# Sequence changes at the interface of an antibody Fv with a putative ferredoxin

The target was a putative ferredoxin from *Bdellovibrio*; the sequence used may be one domain of the protein. The binder was an antibody Fv, with its heavy and light variable domains written as HC and LC. Residues are numbered sequentially along each chain.

Target sequence: MRTNPLQDSDTAKGINFCFTTYRVCLETLNHVQEQGMRFAQTELASLLQLCADTCDLHARMEMVEADFASQAAELCFQICARTTLECEKFPEDPIVLKCADICRKCAEHCRGMAGMTVRVKSSQMSAARF

Starting binder: VH: QVQLQESGAEVMKPGASVKISCKATGYSISDFGIEWMKQRPGGGLEYIGEIDLAYDIIYYNEKFKGKATFTADTSSNTAYMQLSSLTSEDSAVYYCARELGNQTYWGQGTTLTVSS VL: DIELTQSPATLSVTPGDSVSLSCRASQSVYFVLHWYQQKSHEPPRLLIKYASILLSGIPSRFSGSGSGTDFTLSINSVETEDFGMYFCGQRHGGVQTFGGGTKLEIK

Co-folded model of the target and the binder:
């Protein structure tokens, strides 16, 4: 029996956070690039691009009930967490600070989605990420 | 610069309702939300939930659904939590809180005593 | 439901001692575990986020370690201002849960 992910309120919230994070990461990337040299020696631009791409992929996989959605959730969680930490290095920039907040929320929900499925259980994959 | 100021202590009878306020200064609650916590005597912390209008979130921990109701007034930059149908189990200190950047901000706590 | 179990419940020490506080999760929380300090009649304060990252203004004698299910908060050379309650906490699916706490008290 399949659960429609758009009818599951926890799954729908996770998908919404991922699309919001996708949008905010791209908007923040544009802001960072417009600031020129201020962010040039940081990982922020590359993490924002990676985070946007991964959130978009994960959300789309959940919407169509794709195989490996839980692995995408795990990746999305880890990338969002790293992006949060990099954004938090610039607490005086309100655009980057807002991005940190949504990435943190997305990471929290993506981790829940990674841990809720029986599709793939691999504690070794979790142990290998660092 | 960021501060959260809660309303004062309350003594209530069983069956009543109470509304606790949390006024934020230093940021707009339309941009960053407010979380609520409960701490009973003996020190245990429980997460009640959050209101975050920037992301259209009003979330309640299952333990507090029907007990707690969150509202916010952006013109006064104040969040509210109403607790209904009070019992002695609701006697606790209630905190509002917000993590912002590399800092956390907590209200001073609102002590609620429900006594017969 | 992720349960956090802290031990010991009480830790009695003399200033200058070094201590370690334990937090164990019922299932993996990866590195998403946070440590809070609470002194009497004050709200909690976040000390450490993501297991090991000290917040601004927290003394370097505090450190955190661990991942997965087992986490440790260490205080190198306890000072009198460090006595109080310590909680671990985590977030999962937007829900925050806390350990029962460890009381650090003067011997």
């Amino acid at each position: 029996m399949r659960t429609n992910p758009l009818q599951d309120s926890d799954t729908a919230k996770g998908i919404n956070f991922c699309f919001t994070t996708y949008r905010v990461c791209l908007e923040t990337l544009n802001h960072v690039q417009e600031q020129g040299m201020r962010f040039a020696q940081t990982e922020l631009a590359s993490l924002l691009q990676l985070c946007a791409d991964t959130c978009d992929l994960h959300a789309r996989m959940e919407m169509v009930e794709a195989d490996f959605a839980s692995q995408a959730a795990e990746l999305c969680f880890q990338i969002c967490a790293r992006t949060t930490l990099e954004c938090e290095k610039f607490p005086e920039d309100p655009i980057v600070l807002k991005c940190a907040d949504i990435c943190r929320k997305c990471a929290e929900h993506c981790r829940g989605m990674a841990g809720m499925t029986v599709r793939v259980k691999s504690s070794q994959m979790s142990a290998a990420r660092f | 610069q960021v501060q959260l100021q809660e309303s004062g202590a309350e003594v209530m009878k069983p069956g009543a309702s109470v509304k606790i306020s949390c006024k934020a200064t230093g940021y707009s609650i339309s941009d960053f939300g407010i979380e609520w916590m409960k701490q009973r005597p003996g020190g245990g912390l429980e997460y009640i939930g959050e209101i975050d209008l920037a992301y259209d979130i009003i979330y309640y921990n299952e333990k507090f659904k029907g007990k707690a109701t969150f509202t916010a007034d952006t013109s006064s930059n104040t969040a509210y939590m109403q607790l209904s149908s009070l019992t002695s189990e609701d006697s606790a200190v209630y905190y509002c809180a917000r993590e912002l950047g590399n800092q956390t901000y907590w209200g001073q706590g609102t002590t609620l005593t429900v006594s017969s | 439901d992720i349960e956090l179990t802290q031990s010991p419940a009480t830790l009695s020490v003399t200033p200058g001692d070094s201590v370690s506080l334990s937090c164990r999760a019922s299932q993996s929380v990866y590195f998403v575990l946070h440590w809070y300090q609470q002194k009497s009649h004050e709200p909690p304060r976040l000390l450490i986020k993501y297991a090991s990252i000290l917040l601004s203004g927290i003394p370097s004698r505090f450190s955190g370690s661990g991942s997965g299910t087992d986490f440790t908060l260490s205080i190198n050379s306890v000072e009198t201002e460090d006595f109080g309650m310590y909680f671990c906490g985590q977030r999962h699916g937007g829900v925050q849960t806390f350990g029962g706490g460890t009381k650090l008290e003067i011997k």

Every structure and every outcome described here came from a structure prediction model; no assay was run, and whether any of these designs really binds is unknown.

## The site

The modelled site was a helical surface of mixed character. Phe17, Phe77, Ala81, Leu85, Leu97 and Ile102 of the target offered greasy patches. Around them lay basic residues (Lys98, Arg104, Lys105, Arg111) and acidic ones (Glu74, Glu88, Asp101, Glu108).

In the starting binder, the HC faced the part of the site around Leu97, Lys98, Asp101 and Lys105. HC Phe32 lay against the first three, HC Glu50 and Asp52 formed salt bridges with Lys105, and HC Arg98 paired with Asp101. The LC covered the region from Glu74 to Leu85, with Glu88, Glu108 and Arg111. Each design below was compared with the running best, which at first was the starting binder.

## LC R91T/G93R

Both replacements fell in CDR-L3. LC Arg91 formed a salt bridge with target Glu108 and a backbone hydrogen bond to Arg111, although its positive charge also sat near that of Arg104. LC Gly93 shared a backbone-to-backbone hydrogen bond with Glu108.

The R91T/G93R form of the binder was predicted to grip the target about as tightly as before, so the running best was kept. Thr91 still touched Glu108 and kept the backbone bond to Arg111, but could not form the salt bridge. Arg93 formed a new one with target Asp10 and reached Gly112 and Met116. One charge pair may have made up for the other, though the two replacements were not separated.

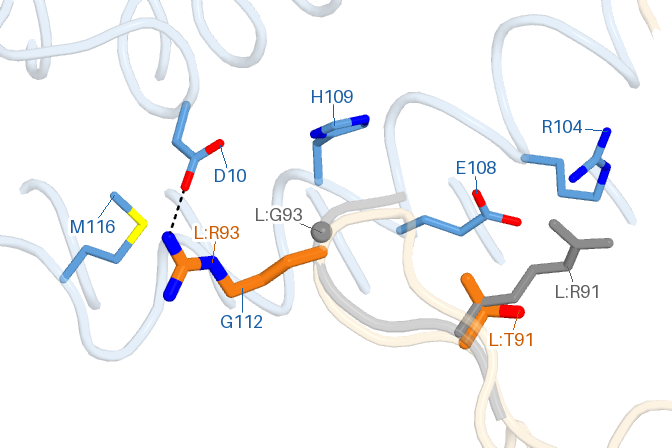
Close-up of LC R91T/G93R near target Asp10, Arg104, Glu108 and Met116, with the old side chains in gray, the new ones in orange and the target's residues in blue. Dashes in these pictures mark polar contacts in a single prediction; the discussion ignores those that don't recur across predictions.

## LC V32D

LC Val32, in CDR-L1, rested against target Phe77, a purely nonpolar contact close to the basic Arg111. The replacement put a negative charge there.

It seems, from the prediction, that the V32D variant binds the target more strongly than the running best, and it was carried forward. Asp32 stayed against Phe77 and added a salt bridge with Arg111, while LC Tyr30 lost its hydrogen bond to Glu74. As this was a single replacement, the predicted gain belongs to it, and the likely reason is the pairing of opposite charges.

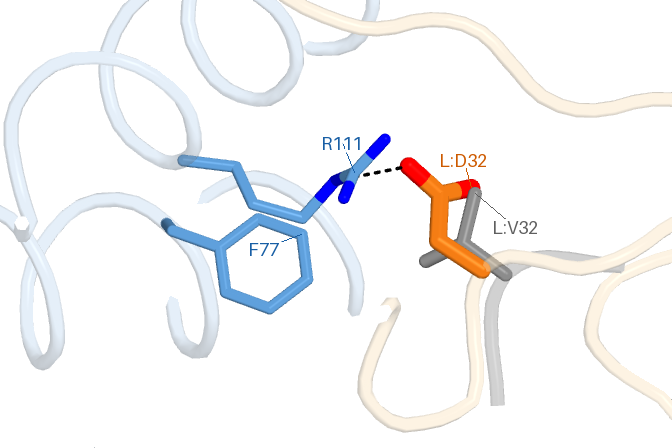
Close-up of LC V32D beside target Phe77 and Arg111.

## HC E50Y/LC R91A

HC Glu50, in CDR-H2, held target Lys105 in a salt bridge. LC Arg91 was again the residue paired with Glu108. Both charged side chains were replaced by neutral ones, one large and aromatic, the other very small.

When E50Y/R91A is applied, contact with the target should weaken, according to the model, and the running best stayed as it was. HC Tyr50 still lay against Lys105, but without a charge pair, and LC Ala91 kept only a slight contact with Arg111. Nearby, HC Tyr55 lost its hydrogen bond to Asp101 and its contacts with Phe17 and Lys105, moving towards Thr20 and Lys98. A new salt bridge between HC Glu35 and Arg104 did not make up the difference. The loss of two salt bridges is a reasonable explanation, but the share of each replacement is unknown.

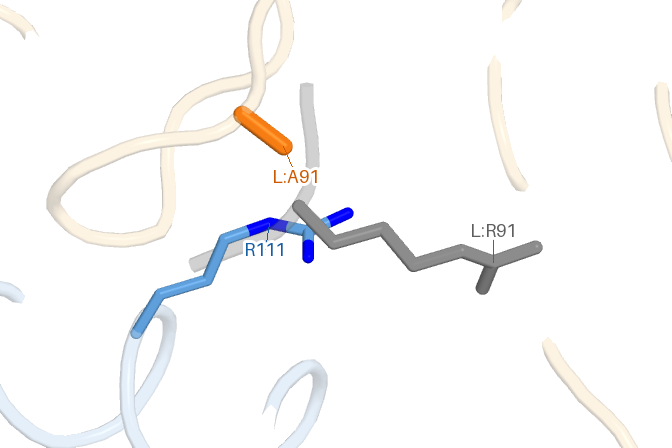
Close-up of LC R91A near target Arg111, with the old binder laid onto the new pose.

## LC Y30G

LC Tyr30, in CDR-L1, lay across target Glu74, Phe77 and Arg111. Glycine removed the whole side chain.

Our model estimated that Y30G did not change binding to any real extent, and the running best was retained. Gly30 only brushed Arg111 and Val118. LC Asp32 lost its salt bridge with Arg111, and LC Gln90 its hydrogen bond to the same residue. Contacts lost on this scale would suggest a weaker design, so they do not explain the result. It does suggest that the large ring at position 30 was dispensable.

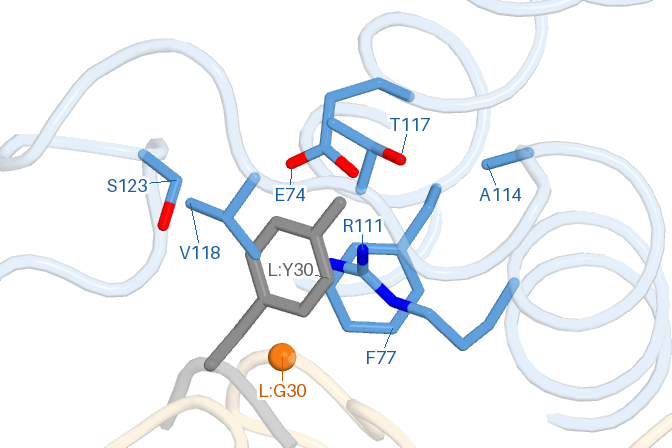
Close-up of LC Y30G near target Glu74, Phe77, Arg111 and Val118.

## HC D31E/F32L

These neighbours sit in CDR-H1. HC Asp31 made only a light contact with target Lys98, whereas HC Phe32 lay against Leu97, Lys98 and Asp101. One replacement lengthened an acid; the other exchanged an aromatic ring for a smaller aliphatic side chain.

Summary for D31E/F32L: a large predicted setback, and the running best was unchanged. Glu31 touched Lys98 as lightly as Asp31 had, but Leu32 kept only Asp101. HC Tyr55 also lost its hydrogen bond to Asp101. The contacts point to the missing ring at position 32 as the likelier cause, without proving it, since both residues changed at once.

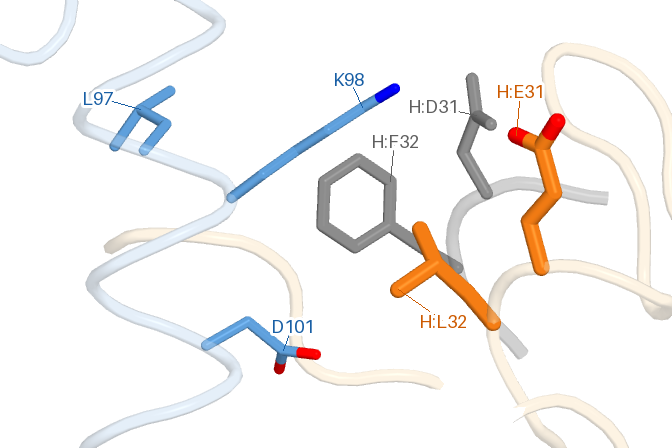
Close-up of HC D31E/F32L near target Leu97, Lys98 and Asp101.

## HC Y55F/LC R91S

HC Tyr55, in CDR-H2, lay against target Phe17, Ile102 and Lys105 and hydrogen-bonded to Asp101. Phenylalanine kept its ring but not its hydroxyl. LC Arg91, still paired with Glu108, became a short polar serine.

The Y55F/R91S form of the binder was predicted to grip the target less tightly, and it was not adopted. The model also placed the binder differently. HC Phe55 kept its greasy neighbours, added Thr20 and gained a backbone hydrogen bond to Asn16, but no longer bonded to Asp101. LC Ser91 made no lasting contact. Lost polar and charged interactions may account for the decline, though neither replacement was tested alone.

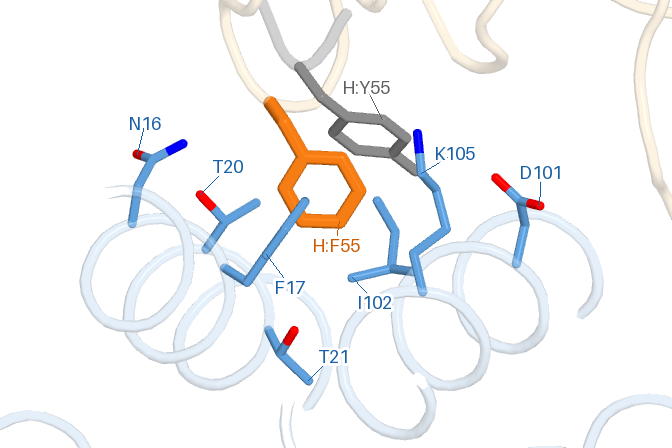
Close-up of HC Y55F near target Phe17, Asp101, Ile102 and Lys105.

## LC Y30S/V95T

LC Tyr30 still spanned target Glu74, Phe77 and Arg111. LC Val95, in CDR-L3, had no lasting contact with the target. Both became small residues bearing a hydroxyl.

It seems, again by prediction, that the Y30S/V95T variant binds the target more strongly than the running best, and it became the new one. Ser30 hydrogen-bonded to Glu74 and stayed against Phe77, and the backbone of LC Ser28 gained a hydrogen bond to Arg111. In exchange, LC Val29, Asp32 and Gln90 lost contacts with Arg111. Thr95 remained without target contact. A small polar side chain beside an acid is a plausible source of the gain, but any part played by V95T was not isolated.

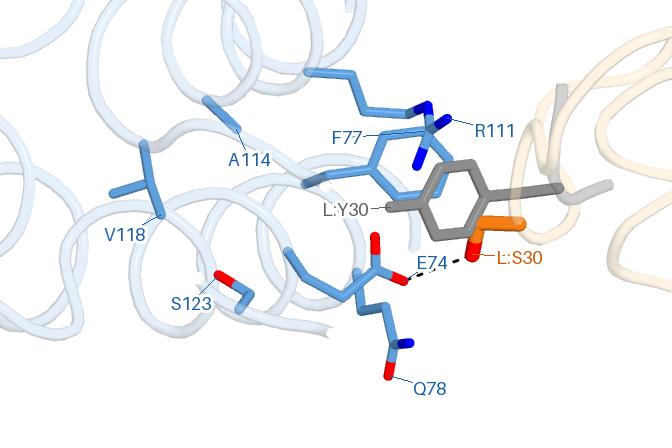
Close-up of LC Y30S near target Glu74, Phe77 and Arg111.

## HC F32Y/T104Y

HC Phe32 now lay against target Lys98 and Asp101. HC Thr104, in CDR-H3, did not touch the target. Tyrosine was placed at both positions, adding a hydroxyl to the existing ring at 32 and a whole aromatic side chain at 104.

When F32Y/T104Y is applied, contact with the target should strengthen, in the model's estimate, and the pair was carried forward. Tyr32 covered Leu97 as well as Lys98 and Asp101, while Tyr104 still made no lasting target contact. The broader aromatic contact at position 32 probably helped; an indirect effect of Tyr104 cannot be excluded.

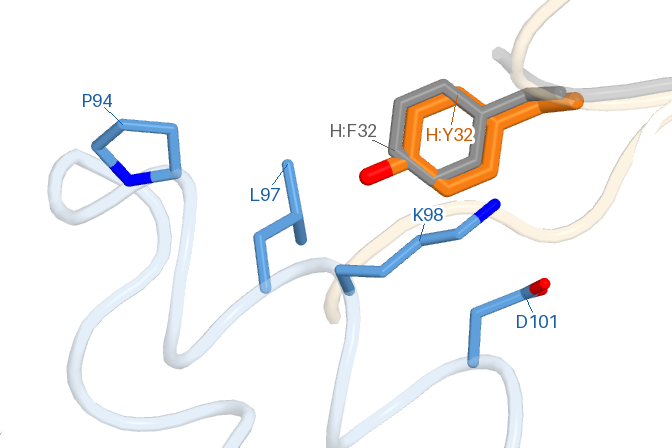
Close-up of HC F32Y near target Pro94, Leu97, Lys98 and Asp101.

## HC Y32N/G101M

HC Tyr32 lay against target Leu97, Lys98 and Asp101. HC Gly101, in CDR-H3, came only marginally close to Glu88 and Leu97. The replacements put a small polar amide at the first position and a long, flexible nonpolar chain at the second.

Our model estimated that Y32N/G101M greatly diminished binding, and the running best was kept. Asn32 retained only a faint contact with Asp101. Met101 reached Leu97, but HC Leu100 lost its own contact there. HC Glu35 and Glu50 also came near Glu108, where like charges repel. Loss of the aromatic ring at 32 is a likely contributor, although Met101 may have contributed too.

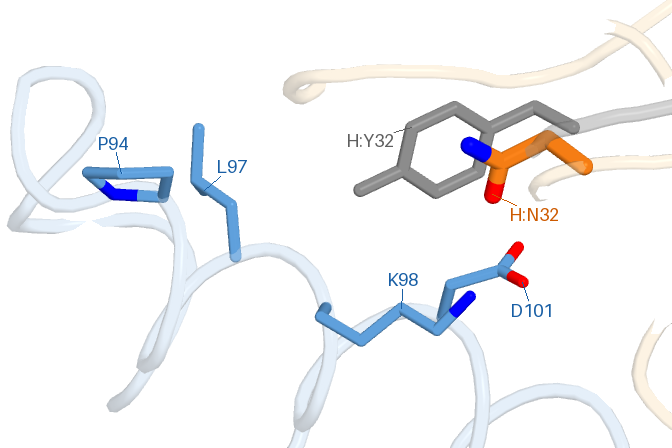
Close-up of HC Y32N near target Pro94, Leu97, Lys98 and Asp101.

## LC Y50M

LC Tyr50, in CDR-L2, lay against target Phe77, Ala81 and Leu85. Methionine is also largely nonpolar, but it is flexible and has no ring.

Summary for Y50M: a predicted setback, and the design was set aside. Met50 made only a slight contact with Ala81. LC Phe31 moved onto Ala81, but LC Ser28 lost its backbone hydrogen bond to Arg111, and LC Ser30 its contacts with Phe77 and Arg111. With nothing else altered, the decline can be assigned to this replacement, probably because the broad aromatic surface was lost.

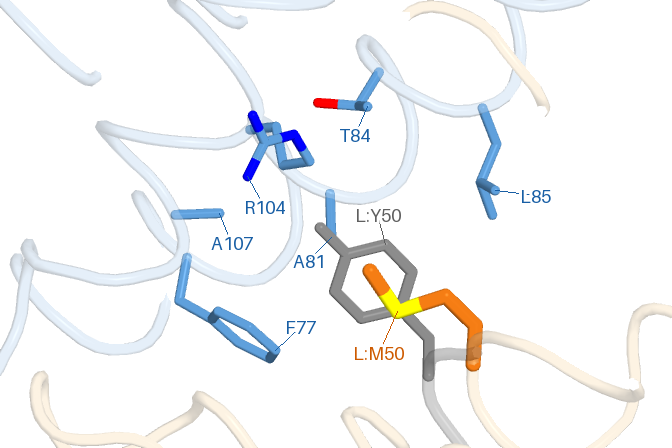
Close-up of LC Y50M near target Phe77, Ala81 and Leu85.

## HC E50R

HC Glu50 held target Lys105 in a salt bridge. Arginine reversed the charge at this position.

The E50R form of the binder was predicted to grip the target less tightly, and the running best remained in place. Arg50 made only a glancing contact with Glu108, and the salt bridge with Lys105 was gone. HC Asp52 settled against Lys105, yet this did not restore the predicted strength. A positive side chain is poorly suited to a place beside a lysine, which fits the effect of this lone replacement.

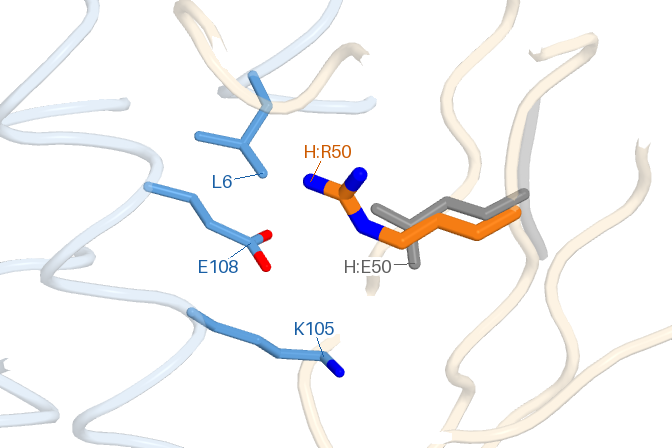
Close-up of HC E50R near target Lys105 and Glu108.

## HC Y32Q/D56M

HC Tyr32 again supplied the contacts with target Leu97, Lys98 and Asp101. HC Asp56, in CDR-H2, had no lasting target contact. Glutamine brought a flexible amide to position 32, and methionine removed the charge at 56.

It seems, as far as the prediction shows, that the Y32Q/D56M variant binds the target far less strongly than the running best, which was therefore retained. The binder shifted on the target. Gln32 kept only a weak contact with Asp101, and Met56 just reached Lys13. Hydrogen bonds from HC Asp31 to Lys98 and from HC Tyr55 to Asp101 disappeared, as did the salt bridge between HC Arg98 and Asp101. Loss of the ring at 32 may have loosened this region, but the two replacements were not separated.

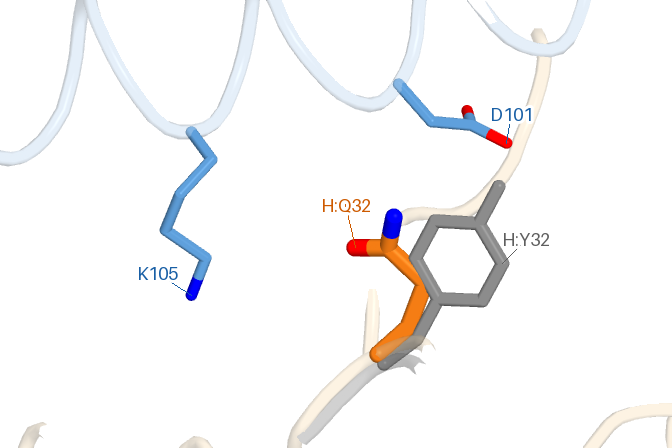
Close-up of HC Y32Q near target Asp101 and Lys105, with the old binder laid onto the new pose.

## LC F31V/Y50S

LC Phe31, in CDR-L1, rested on target Phe77, and LC Tyr50 covered Phe77, Ala81 and Leu85. Both aromatic residues were exchanged for smaller ones.

When F31V/Y50S is applied, contact with the target should weaken greatly, the model indicated, and the running best was kept. Val31 made no lasting contact, and Ser50 only grazed Leu85 and Glu88. The binder shifted, and HC Tyr55 lost both Phe17 and its hydrogen bond to Asp101. Removing two rings from a greasy patch is the probable reason; their separate shares are unknown.

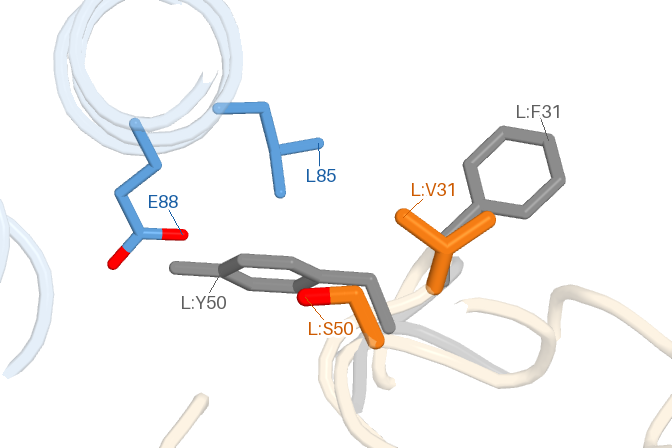
Close-up of LC F31V/Y50S near target Leu85 and Glu88, with the old binder laid onto the new pose.

## HC L100Y/LC K49F

HC Leu100, in CDR-H3, lay against target Leu97. LC Lys49, a framework residue, formed a salt bridge with Glu88 and touched Leu85. Both received aromatic side chains, and the lysine's charge was lost.

Our model estimated that L100Y/K49F diminished binding by a large margin, and it was not adopted. The predicted placement was too uncertain for new contacts to be read. Loss of the charge pair with Glu88 may have contributed, but the contacts cannot settle the cause.

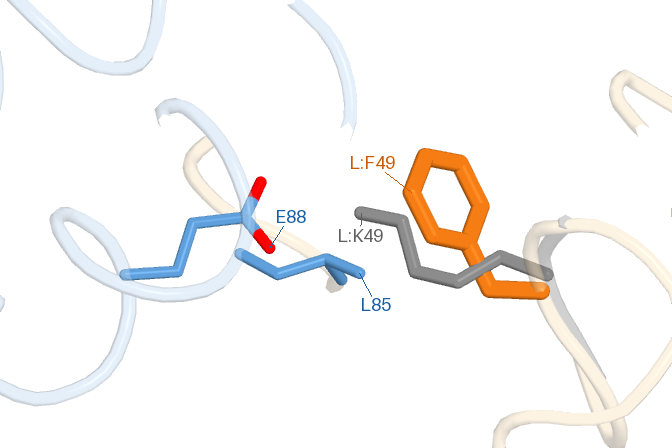
Close-up of LC K49F near target Leu85 and Glu88, with the variant laid onto the earlier design's pose.

## The final design

The overall best was the design that carried LC V32D, LC Y30S/V95T and HC F32Y/T104Y. It was predicted to bind far more strongly than the starting binder, and its modelled interface was confident.

Final binder: VH: QVQLQESGAEVMKPGASVKISCKATGYSISDYGIEWMKQRPGGGLEYIGEIDLAYDIIYYNEKFKGKATFTADTSSNTAYMQLSSLTSEDSAVYYCARELGNQYYWGQGTTLTVSS VL: DIELTQSPATLSVTPGDSVSLSCRASQSVSFDLHWYQQKSHEPPRLLIKYASILLSGIPSRFSGSGSGTDFTLSINSVETEDFGMYFCGQRHGGTQTFGGGTKLEIK

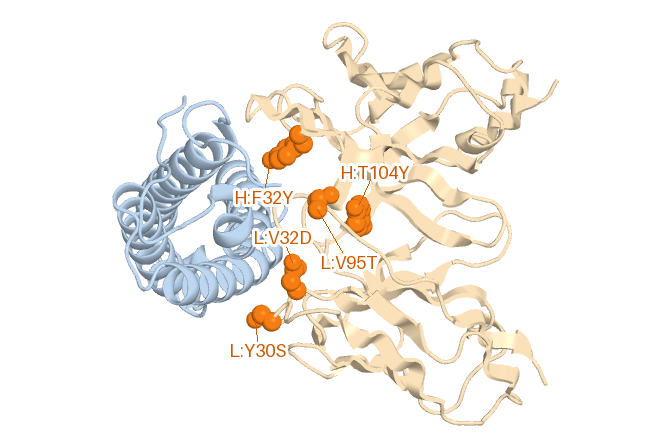
The whole final complex, with the target in pale blue, the binder in pale orange and the side chains that differ from the starting binder as orange spheres.

## What this target wants from a binder

The predictions favored an aromatic residue at HC 32, against target Leu97, Lys98 and Asp101. Tyrosine served best there, while leucine, asparagine and glutamine all appeared in much weaker designs, each alongside another replacement. LC 50 also favored tyrosine, over Phe77, Ala81 and Leu85: methionine alone was worse, and serine fared badly together with the loss of LC Phe31.

Charge mattered as well. HC 50 favored glutamate, facing Lys105; arginine there was worse by itself, and tyrosine was worse in a pair. At LC 32, aspartate improved on valine near Arg111, although the final model no longer showed that salt bridge. At LC 30, a bulky ring was not needed, and serine, near Glu74, was part of an improvement.

Other lessons are less certain. Tyrosine at HC 55, leucine at HC 100 and lysine at LC 49 are best kept, since their replacements appeared only in weaker designs, always in pairs. Arginine at LC 91 may matter less: its loss was tolerated when LC Arg93 was added, but accompanied weaker binding in two other pairs. Overall, the predictions advise against removing aromatic rings from the greasy patches and against placing positive charge beside Lys105.